# A nanobody against a bacterial DNA polymerase

A phenylalanine on one of the target's helices offers its ring to the binder, with loops and a short strand completing the site. The target is a bacterial DNA-directed DNA polymerase, and the binder is a nanobody. Every structure and change in binding here is computed, not measured.

Target sequence: MDPSDPEQNVSTAPHRKIIHIDMDAFYASVEQRDNSDLCGKPVAVGGSAERGVVAAASYEARKFAVRSAMPSVTAKRQCPELIFVKPRFEVYKAISRQIRDIFAEHTPIIEPLSLDEAYLDVTENLQDIPLARDIALRIREKIKAETGLNASARARPGPR

Starting nanobody: QVQLQESGGGLVQAGESLRLSCAASGGDFIFLAMGWFRQAPGKEREFVASISILLDKTYAMDFVKGRFTISRDNSKNTLYLQMNSLKPEDTAVYYCAASVEDSLRLPSERFAYWGQGTQVTVSS

Modelled complex:
Amino acid sequence: MDPSDPEQNVSTAPHRKIIHIDMDAFYASVEQRDNSDLCGKPVAVGGSAERGVVAAASYEARKFAVRSAMPSVTAKRQCPELIFVKPRFEVYKAISRQIRDIFAEHTPIIEPLSLDEAYLDVTENLQDIPLARDIALRIREKIKAETGLNASARARPGPR
Amino acid sequence: QVQLQESGGGLVQAGESLRLSCAASGGDFIFLAMGWFRQAPGKEREFVASISILLDKTYAMDFVKGRFTISRDNSKNTLYLQMNSLKPEDTAVYYCAASVEDSLRLPSERFAYWGQGTQVTVSS
């Protein structure tokens, strides 16, 4: 008798609160952290040989348009003082696990894209913090305190 | 020098399966991500699936999810694409690609190494 009672159901699910986290120039910043001779210098992590490729570039190197996936010979031509360092993947993995443990303090719903990038669903977070921007700030601060490295974190309405 | 070589393509009927292989050889490079792309006639190359070596995780686009499975054999340095329940819309040249960046979602320009491609044709 009464399909005329319209449901004014605008949404049956809560809006998601998503934080996008990525580390700033991850591999290169780790190498600069661990070797003071590299601080403030243009650094490329990757192979320096004729057929080498840049895996990551420090911010100083990026000023000379050095980018990941760039041939090392091209990168050296654009930045003659560029310093190449061999990657230390076991170190990067260890830092990544440390960072993911920090994420896990806030949410069990973590979607990693890489060692240094992830989406966190903090809609129902474990710390009872109501604003995603405050969660993002706490994560950035703890990453800096525990690793000495910088992260970018932003609250997003994007895909889960 | 790094080289990627695809194999396993061919002509099959809709609903059948194929397994593509991509053998990586040469070079001092360490691939941190590998993936499959495809290009149908008259269309742009599109991303299909990827694997992150360091995360040990995979990702696949929704249009192949549940049908295609990407995997890797570390001991043979070989990437696979198991393609099940094939449809005529899957007809394309399939390309293997590798990157020095360790991300599950990279645009095609971030892949430094590409294979020559292998043709997959699915007839109805």

Numbering runs sequentially along each chain, without an antibody scheme. Swaps are always in the binder, mostly within its loops CDR1, CDR2 and CDR3. Each variant is compared with the reference, the best design so far.

## Around target Phe89 and Tyr27

Would we regret ordering leucine 32 to phenylalanine, glutamate 101 to tyrosine and leucine 104 to glutamine?

Prediction: Probably; binding gets far worse. In the reference, Leu32 rests against target Tyr27 and Phe89, Glu101 hydrogen-bonds to target Ser68, and Leu104 pairs backbones with target Leu113. The variant has no reliable pose, so we cannot say which disruption matters.

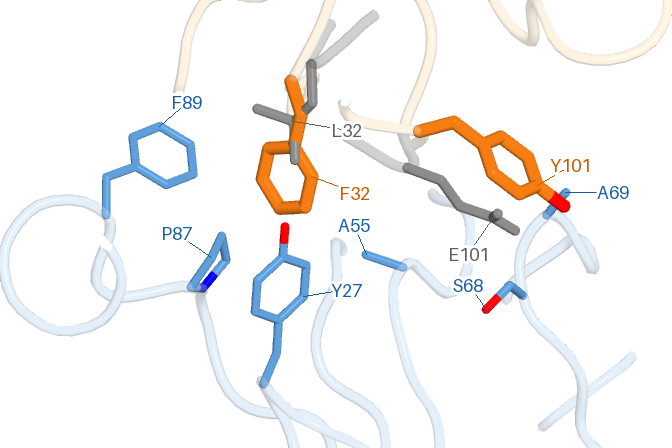
Leucine 32 to phenylalanine and glutamate 101 to tyrosine near target Tyr27, Ser68 and Phe89, with old side chains gray, new ones orange and target residues blue. In every panel, a dashed line is a polar contact in that particular model; some don't hold up in repeat predictions, and the text doesn't count them.

What do leucine 32 to valine and leucine 54 to phenylalanine do to binding?

Prediction: Little; it stays about the same. The shorter Val32 keeps target Phe89 but loses Tyr27, while Phe54 in CDR2 meets target Phe89, Lys93 and Leu115, as leucine does. The starting design remains the reference.

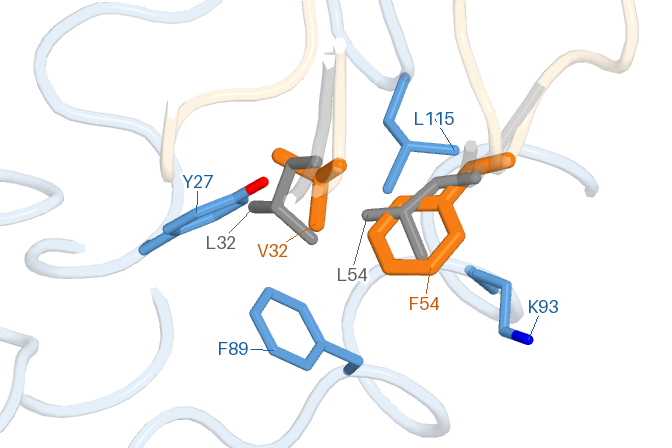
Leucine 54 to phenylalanine and leucine 32 to valine near target Tyr27, Phe89, Lys93 and Leu115.

Is binding worse or better with isoleucine 30 to glutamate, aspartate 102 to glutamine and alanine 112 to methionine?

Prediction: Far worse, with no dependable pose. The reference's Ile30 lies against target Phe89, Asp102 hydrogen-bonds to target Tyr27 and the Leu115 backbone, and Ala112 grazes target Val53. A charge may suit that aromatic surface poorly, though no swap is tested alone.

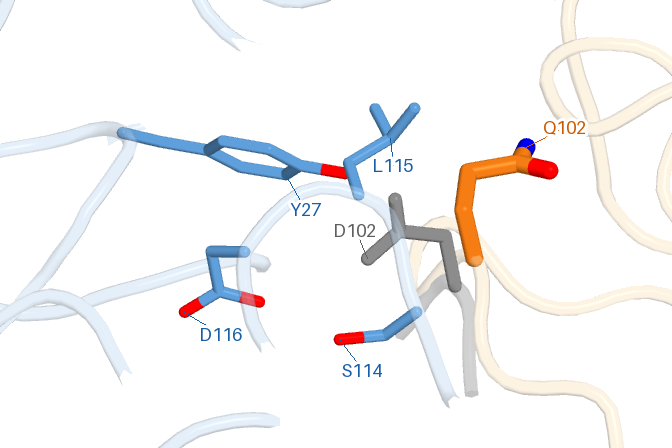
Aspartate 102 to glutamine near target Tyr27, Ser114, Leu115 and Asp116.

## CDR1 and CDR2 beside the target helix

Would we be sorry to order phenylalanine 29 to valine, isoleucine 30 to tyrosine and aspartate 56 to glutamate?

Prediction: No, binding improves. Tyr30 extends beyond target Phe89 to Gly46 and Pro87, surfaces suited to a flat ring. Glu56 forms a salt bridge with target Lys93, which the shorter aspartate lacks, and the previously idle position 29 brushes target Arg51. Although Asp102 loses its bond to target Tyr27, this variant becomes the reference.

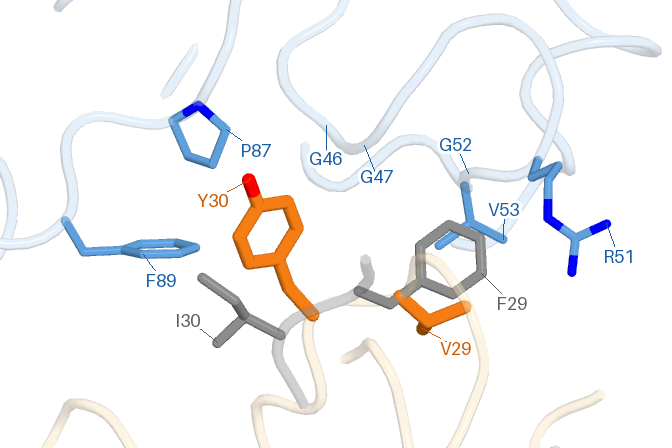
Isoleucine 30 to tyrosine and phenylalanine 29 to valine near target Gly46, Arg51, Pro87 and Phe89.

What consequence do phenylalanine 31 to leucine and leucine 54 to tryptophan have?

Prediction: Binding becomes stronger. Trp54 retains target Phe89 and Leu115 and also reaches Glu90. Position 31 has no lasting contact either way, so the broader ring is the likelier cause, though unproven. Both swaps join the reference.

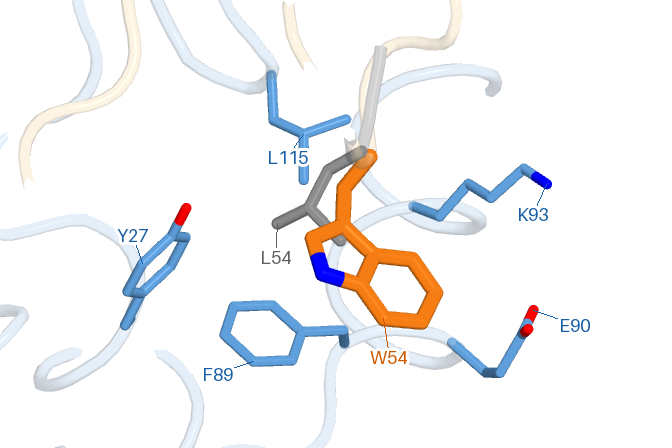
Leucine 54 to tryptophan near target Phe89, Glu90 and Leu115.

## CDR3 along the target strand

Is binding worse or better with serine 103 to asparagine, phenylalanine 111 to tyrosine and alanine 112 to asparagine?

Prediction: Better. Ser103 only skims target Leu113 and Ser114, whereas Asn103 hydrogen-bonds to target Glu117, a natural partner for its amide. Asp102 gains a backbone hydrogen bond with target Ser114. Position 111 stays clear of the target, and Asn112 just reaches target Ala69. All three swaps carry forward.

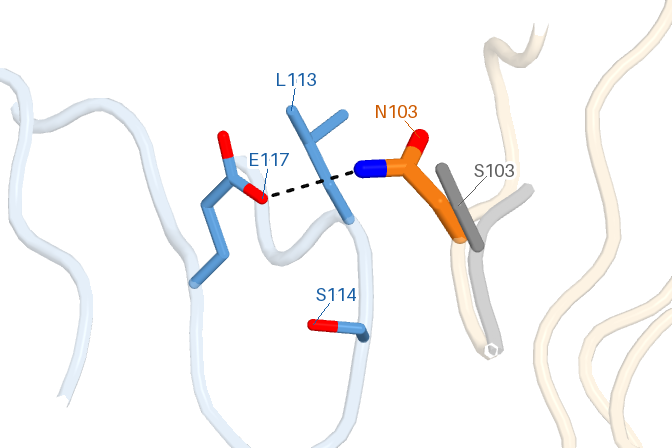
Serine 103 to asparagine near target Leu113, Ser114 and Glu117.

## The target's Gly46 to Val53 stretch and its neighbors

Would we regret aspartate 28 to leucine with tyrosine 30 to tryptophan?

Prediction: Probably; binding gets worse. Leu28 still touches target Arg51, and Trp30 keeps tyrosine's partners while adding target Gly47. The contacts do not explain the decline, though removing a negative charge beside arginine may contribute.

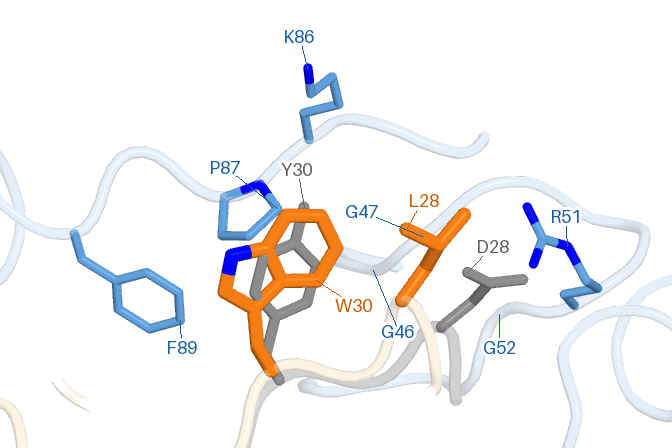
Tyrosine 30 to tryptophan and aspartate 28 to leucine near target Gly46, Gly47, Arg51 and Phe89.

What happens to binding with tyrosine 30 to leucine, asparagine 103 to phenylalanine and leucine 106 to tyrosine?

Prediction: It becomes much weaker. Leu30 loses target Gly46 and only grazes Pro87 and Phe89. Phe103 cannot supply the hydrogen bond to target Glu117, and position 106 trades a faint touch on target Pro3 for one on Glu117. Lost packing and lost hydrogen bonding may both count.

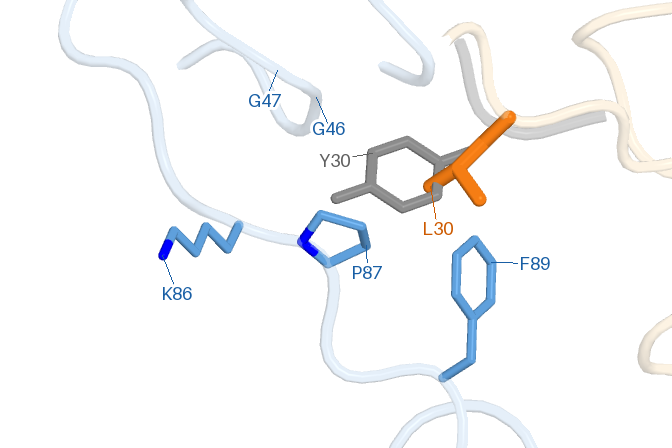
Tyrosine 30 to leucine near target Gly46, Pro87 and Phe89.

Is binding worse or better with aspartate 28 to leucine, valine 29 to proline and tyrosine 30 to leucine?

Prediction: Worse. Pro29 preserves the contact that valine by now makes with target Val53. However, Leu28 leaves target Arg51 and Leu30 falls short of target Gly46, suggesting a looser CDR1.

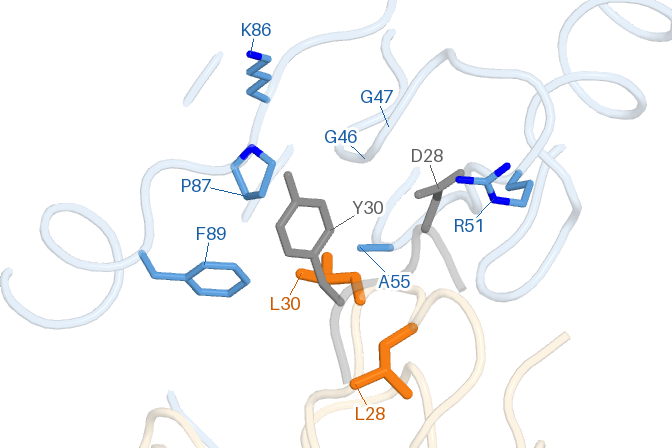
Tyrosine 30 to leucine and aspartate 28 to leucine near target Gly46, Arg51, Pro87 and Phe89.

Would we regret ordering tyrosine 30 to isoleucine, tryptophan 54 to leucine and serine 108 to alanine?

Prediction: Probably; binding weakens. Ile30 gives up target Gly46 and Pro87, keeping only Phe89. Leu54 holds target Phe89 and Leu115 and adds Lys93, while position 108 remains off the interface. Asp102 also loses its backbone bond with target Ser114.

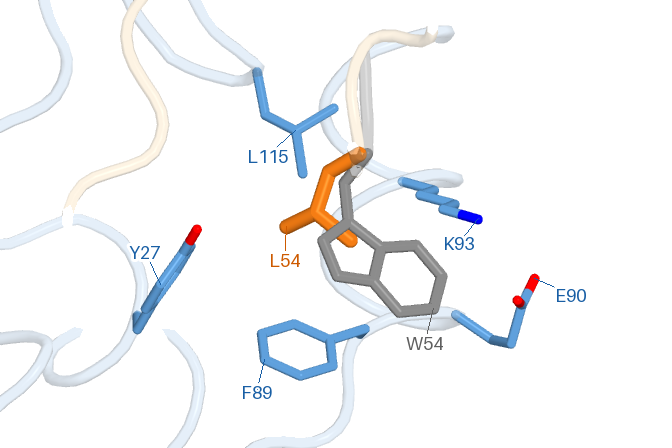
Tryptophan 54 to leucine near target Phe89, Lys93 and Leu115.

What is the effect of aspartate 28 to tryptophan, valine 29 to isoleucine and asparagine 112 to histidine?

Prediction: Binding becomes far weaker. His112 settles more firmly on target Ala69, but positions 28 and 29 release target Arg51 and Val53, and Tyr30 loses target Phe89. The added bulk may displace CDR1.

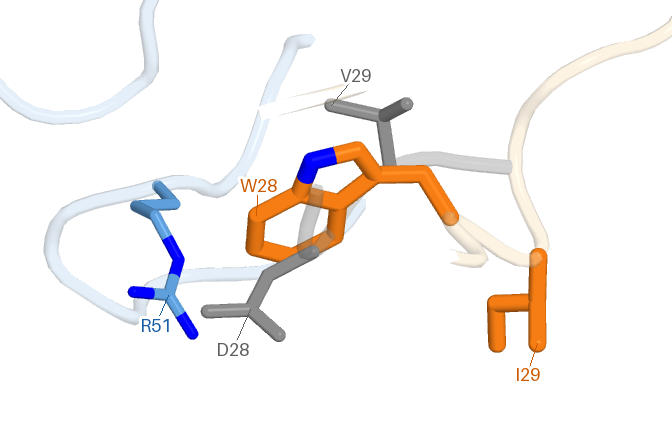
Aspartate 28 to tryptophan and valine 29 to isoleucine near target Arg51, with the old binder laid onto the new pose.

## Across the helix, strand and loops

Is binding worse or better with valine 29 to threonine, glutamate 56 to aspartate and leucine 104 to isoleucine?

Prediction: Worse. Thr29 still meets target Val53, and Ile104 keeps both the packing and the backbone pairing with target Leu113. The visible loss is the salt bridge to target Lys93, which Asp56 again seems too short to make.

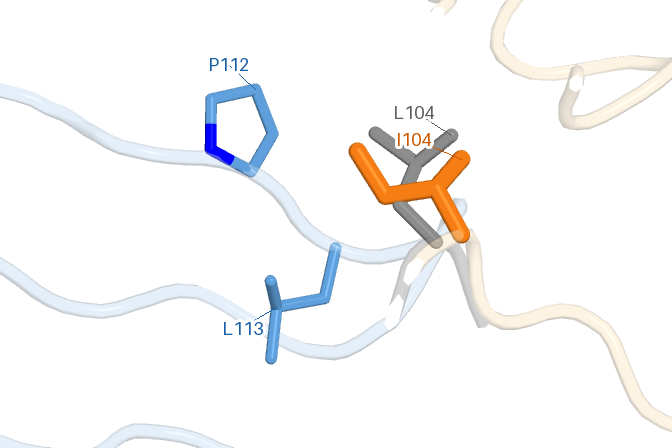
Leucine 104 to isoleucine near target Pro112 and Leu113.

Would tyrosine 30 to isoleucine, tryptophan 54 to leucine and arginine 110 to lysine be an order to regret?

Prediction: Probably; binding declines. Ile30 again retains only target Phe89, and Leu54 again adds target Lys93. Position 110 has no stable contact before or after. The same pair of swaps recurring with a different third suggests that one or both aromatic rings matter.

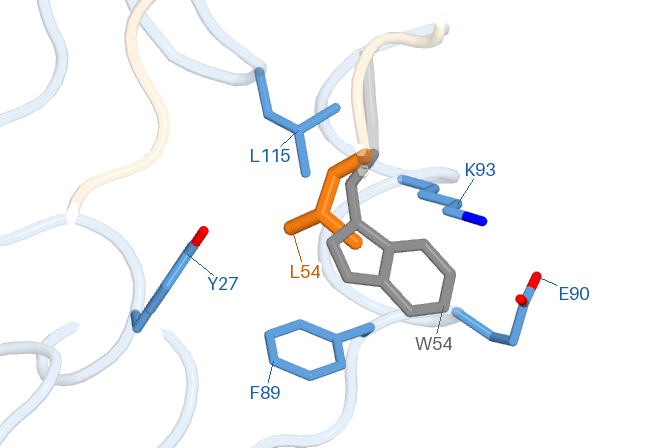
Tryptophan 54 to leucine near target Tyr27, Phe89, Lys93 and Leu115.

What consequence do aspartate 28 to isoleucine, leucine 32 to isoleucine and asparagine 103 to threonine have?

Prediction: Binding becomes much weaker, and no trustworthy pose emerges. The original residues engage target Arg51, Tyr27 with Phe89, and Glu117, respectively. With all three changed, the cause stays open.

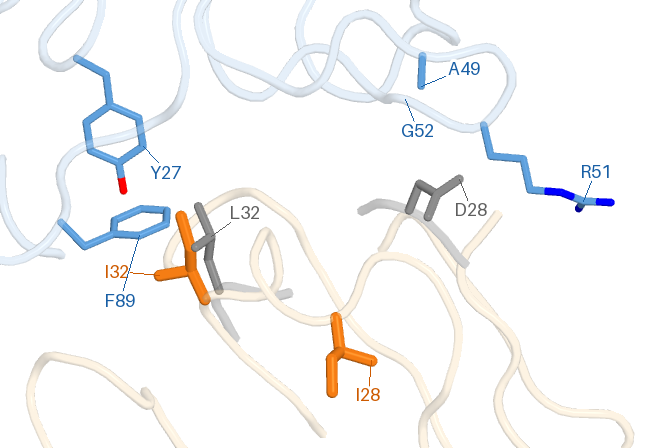
Leucine 32 to isoleucine and aspartate 28 to isoleucine near target Tyr27, Arg51 and Phe89.

Is binding worse or better with aspartate 28 to glutamate, valine 29 to isoleucine and aspartate 102 to glutamate?

Prediction: Worse. Glu28 turns a simple contact with target Arg51 into a salt bridge, and Ile29 keeps target Val53. Glu102 still bonds to the target Leu115 backbone but loses the backbone bond with target Ser114, and Lys57 leaves target Pro112. A close fit along the strand may outweigh the new charge pair.

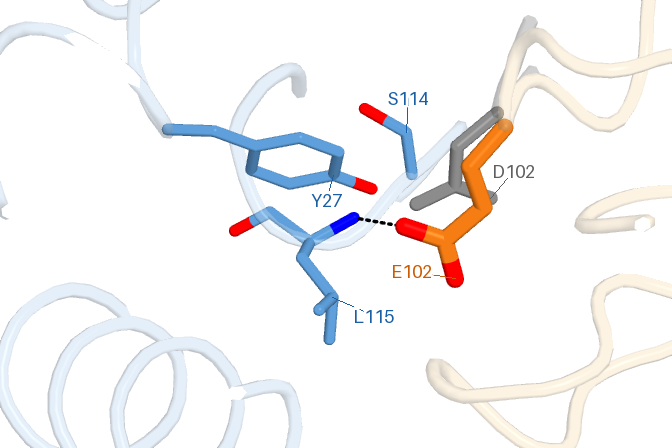
Aspartate 102 to glutamate near target Tyr27, Ser114 and Leu115.

Would we regret tryptophan 54 to valine, lysine 57 to valine and proline 107 to asparagine?

Prediction: Probably; binding gets far worse. Val54 still touches target Phe89 and Leu115, though it has much less surface to offer. Val57 loses target Pro112, and Asn107 abandons proline's light contact with target Asp2, Pro3 and Ser4. Removing proline may also loosen CDR3.

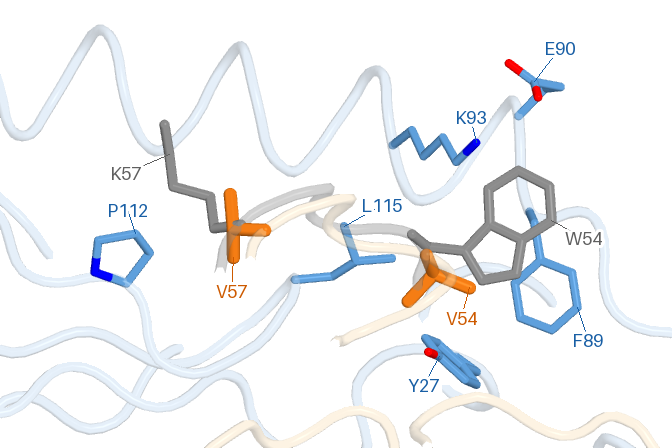
Tryptophan 54 to valine and lysine 57 to valine near target Phe89, Pro112 and Leu115.

## The whole interface

The best design is the reference carrying Val29, Tyr30, Leu31, Trp54, Glu56, Asn103, Tyr111 and Asn112. It is predicted to bind far better than the start, with a confidently modelled interface.

Final nanobody: QVQLQESGGGLVQAGESLRLSCAASGGDVYLLAMGWFRQAPGKEREFVASISIWLEKTYAMDFVKGRFTISRDNSKNTLYLQMNSLKPEDTAVYYCAASVEDNLRLPSERYNYWGQGTQVTVSS

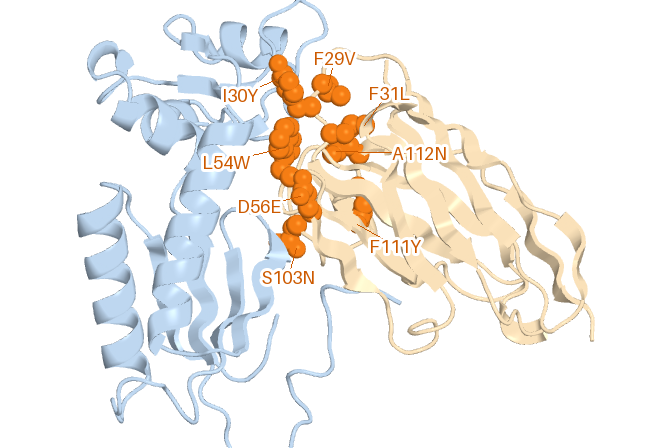
The final complex, with the target pale blue, the binder pale orange and side chains that differ from the start as orange spheres.

What does this target want? The predictions favor surrounding target Phe89 with the binder's Tyr30, Leu32 and Trp54, with the tyrosine extending to target Gly46 and Pro87. They favor glutamate's reach at 56 for target Lys93 and an amide at 103 for target Glu117. Along the strand, they keep the compact Asp102 by target Ser114 and Leu115, Leu104 paired with target Leu113, Lys57 over target Pro112, and Arg105 bridging to target Glu111.

They disfavor replacing the rings at 30 and 54 with aliphatic side chains, putting hydrophobic residues at 28 beside target Arg51, shortening 56 and lengthening 102. Because every variant combines swaps, each of these preferences remains an inference.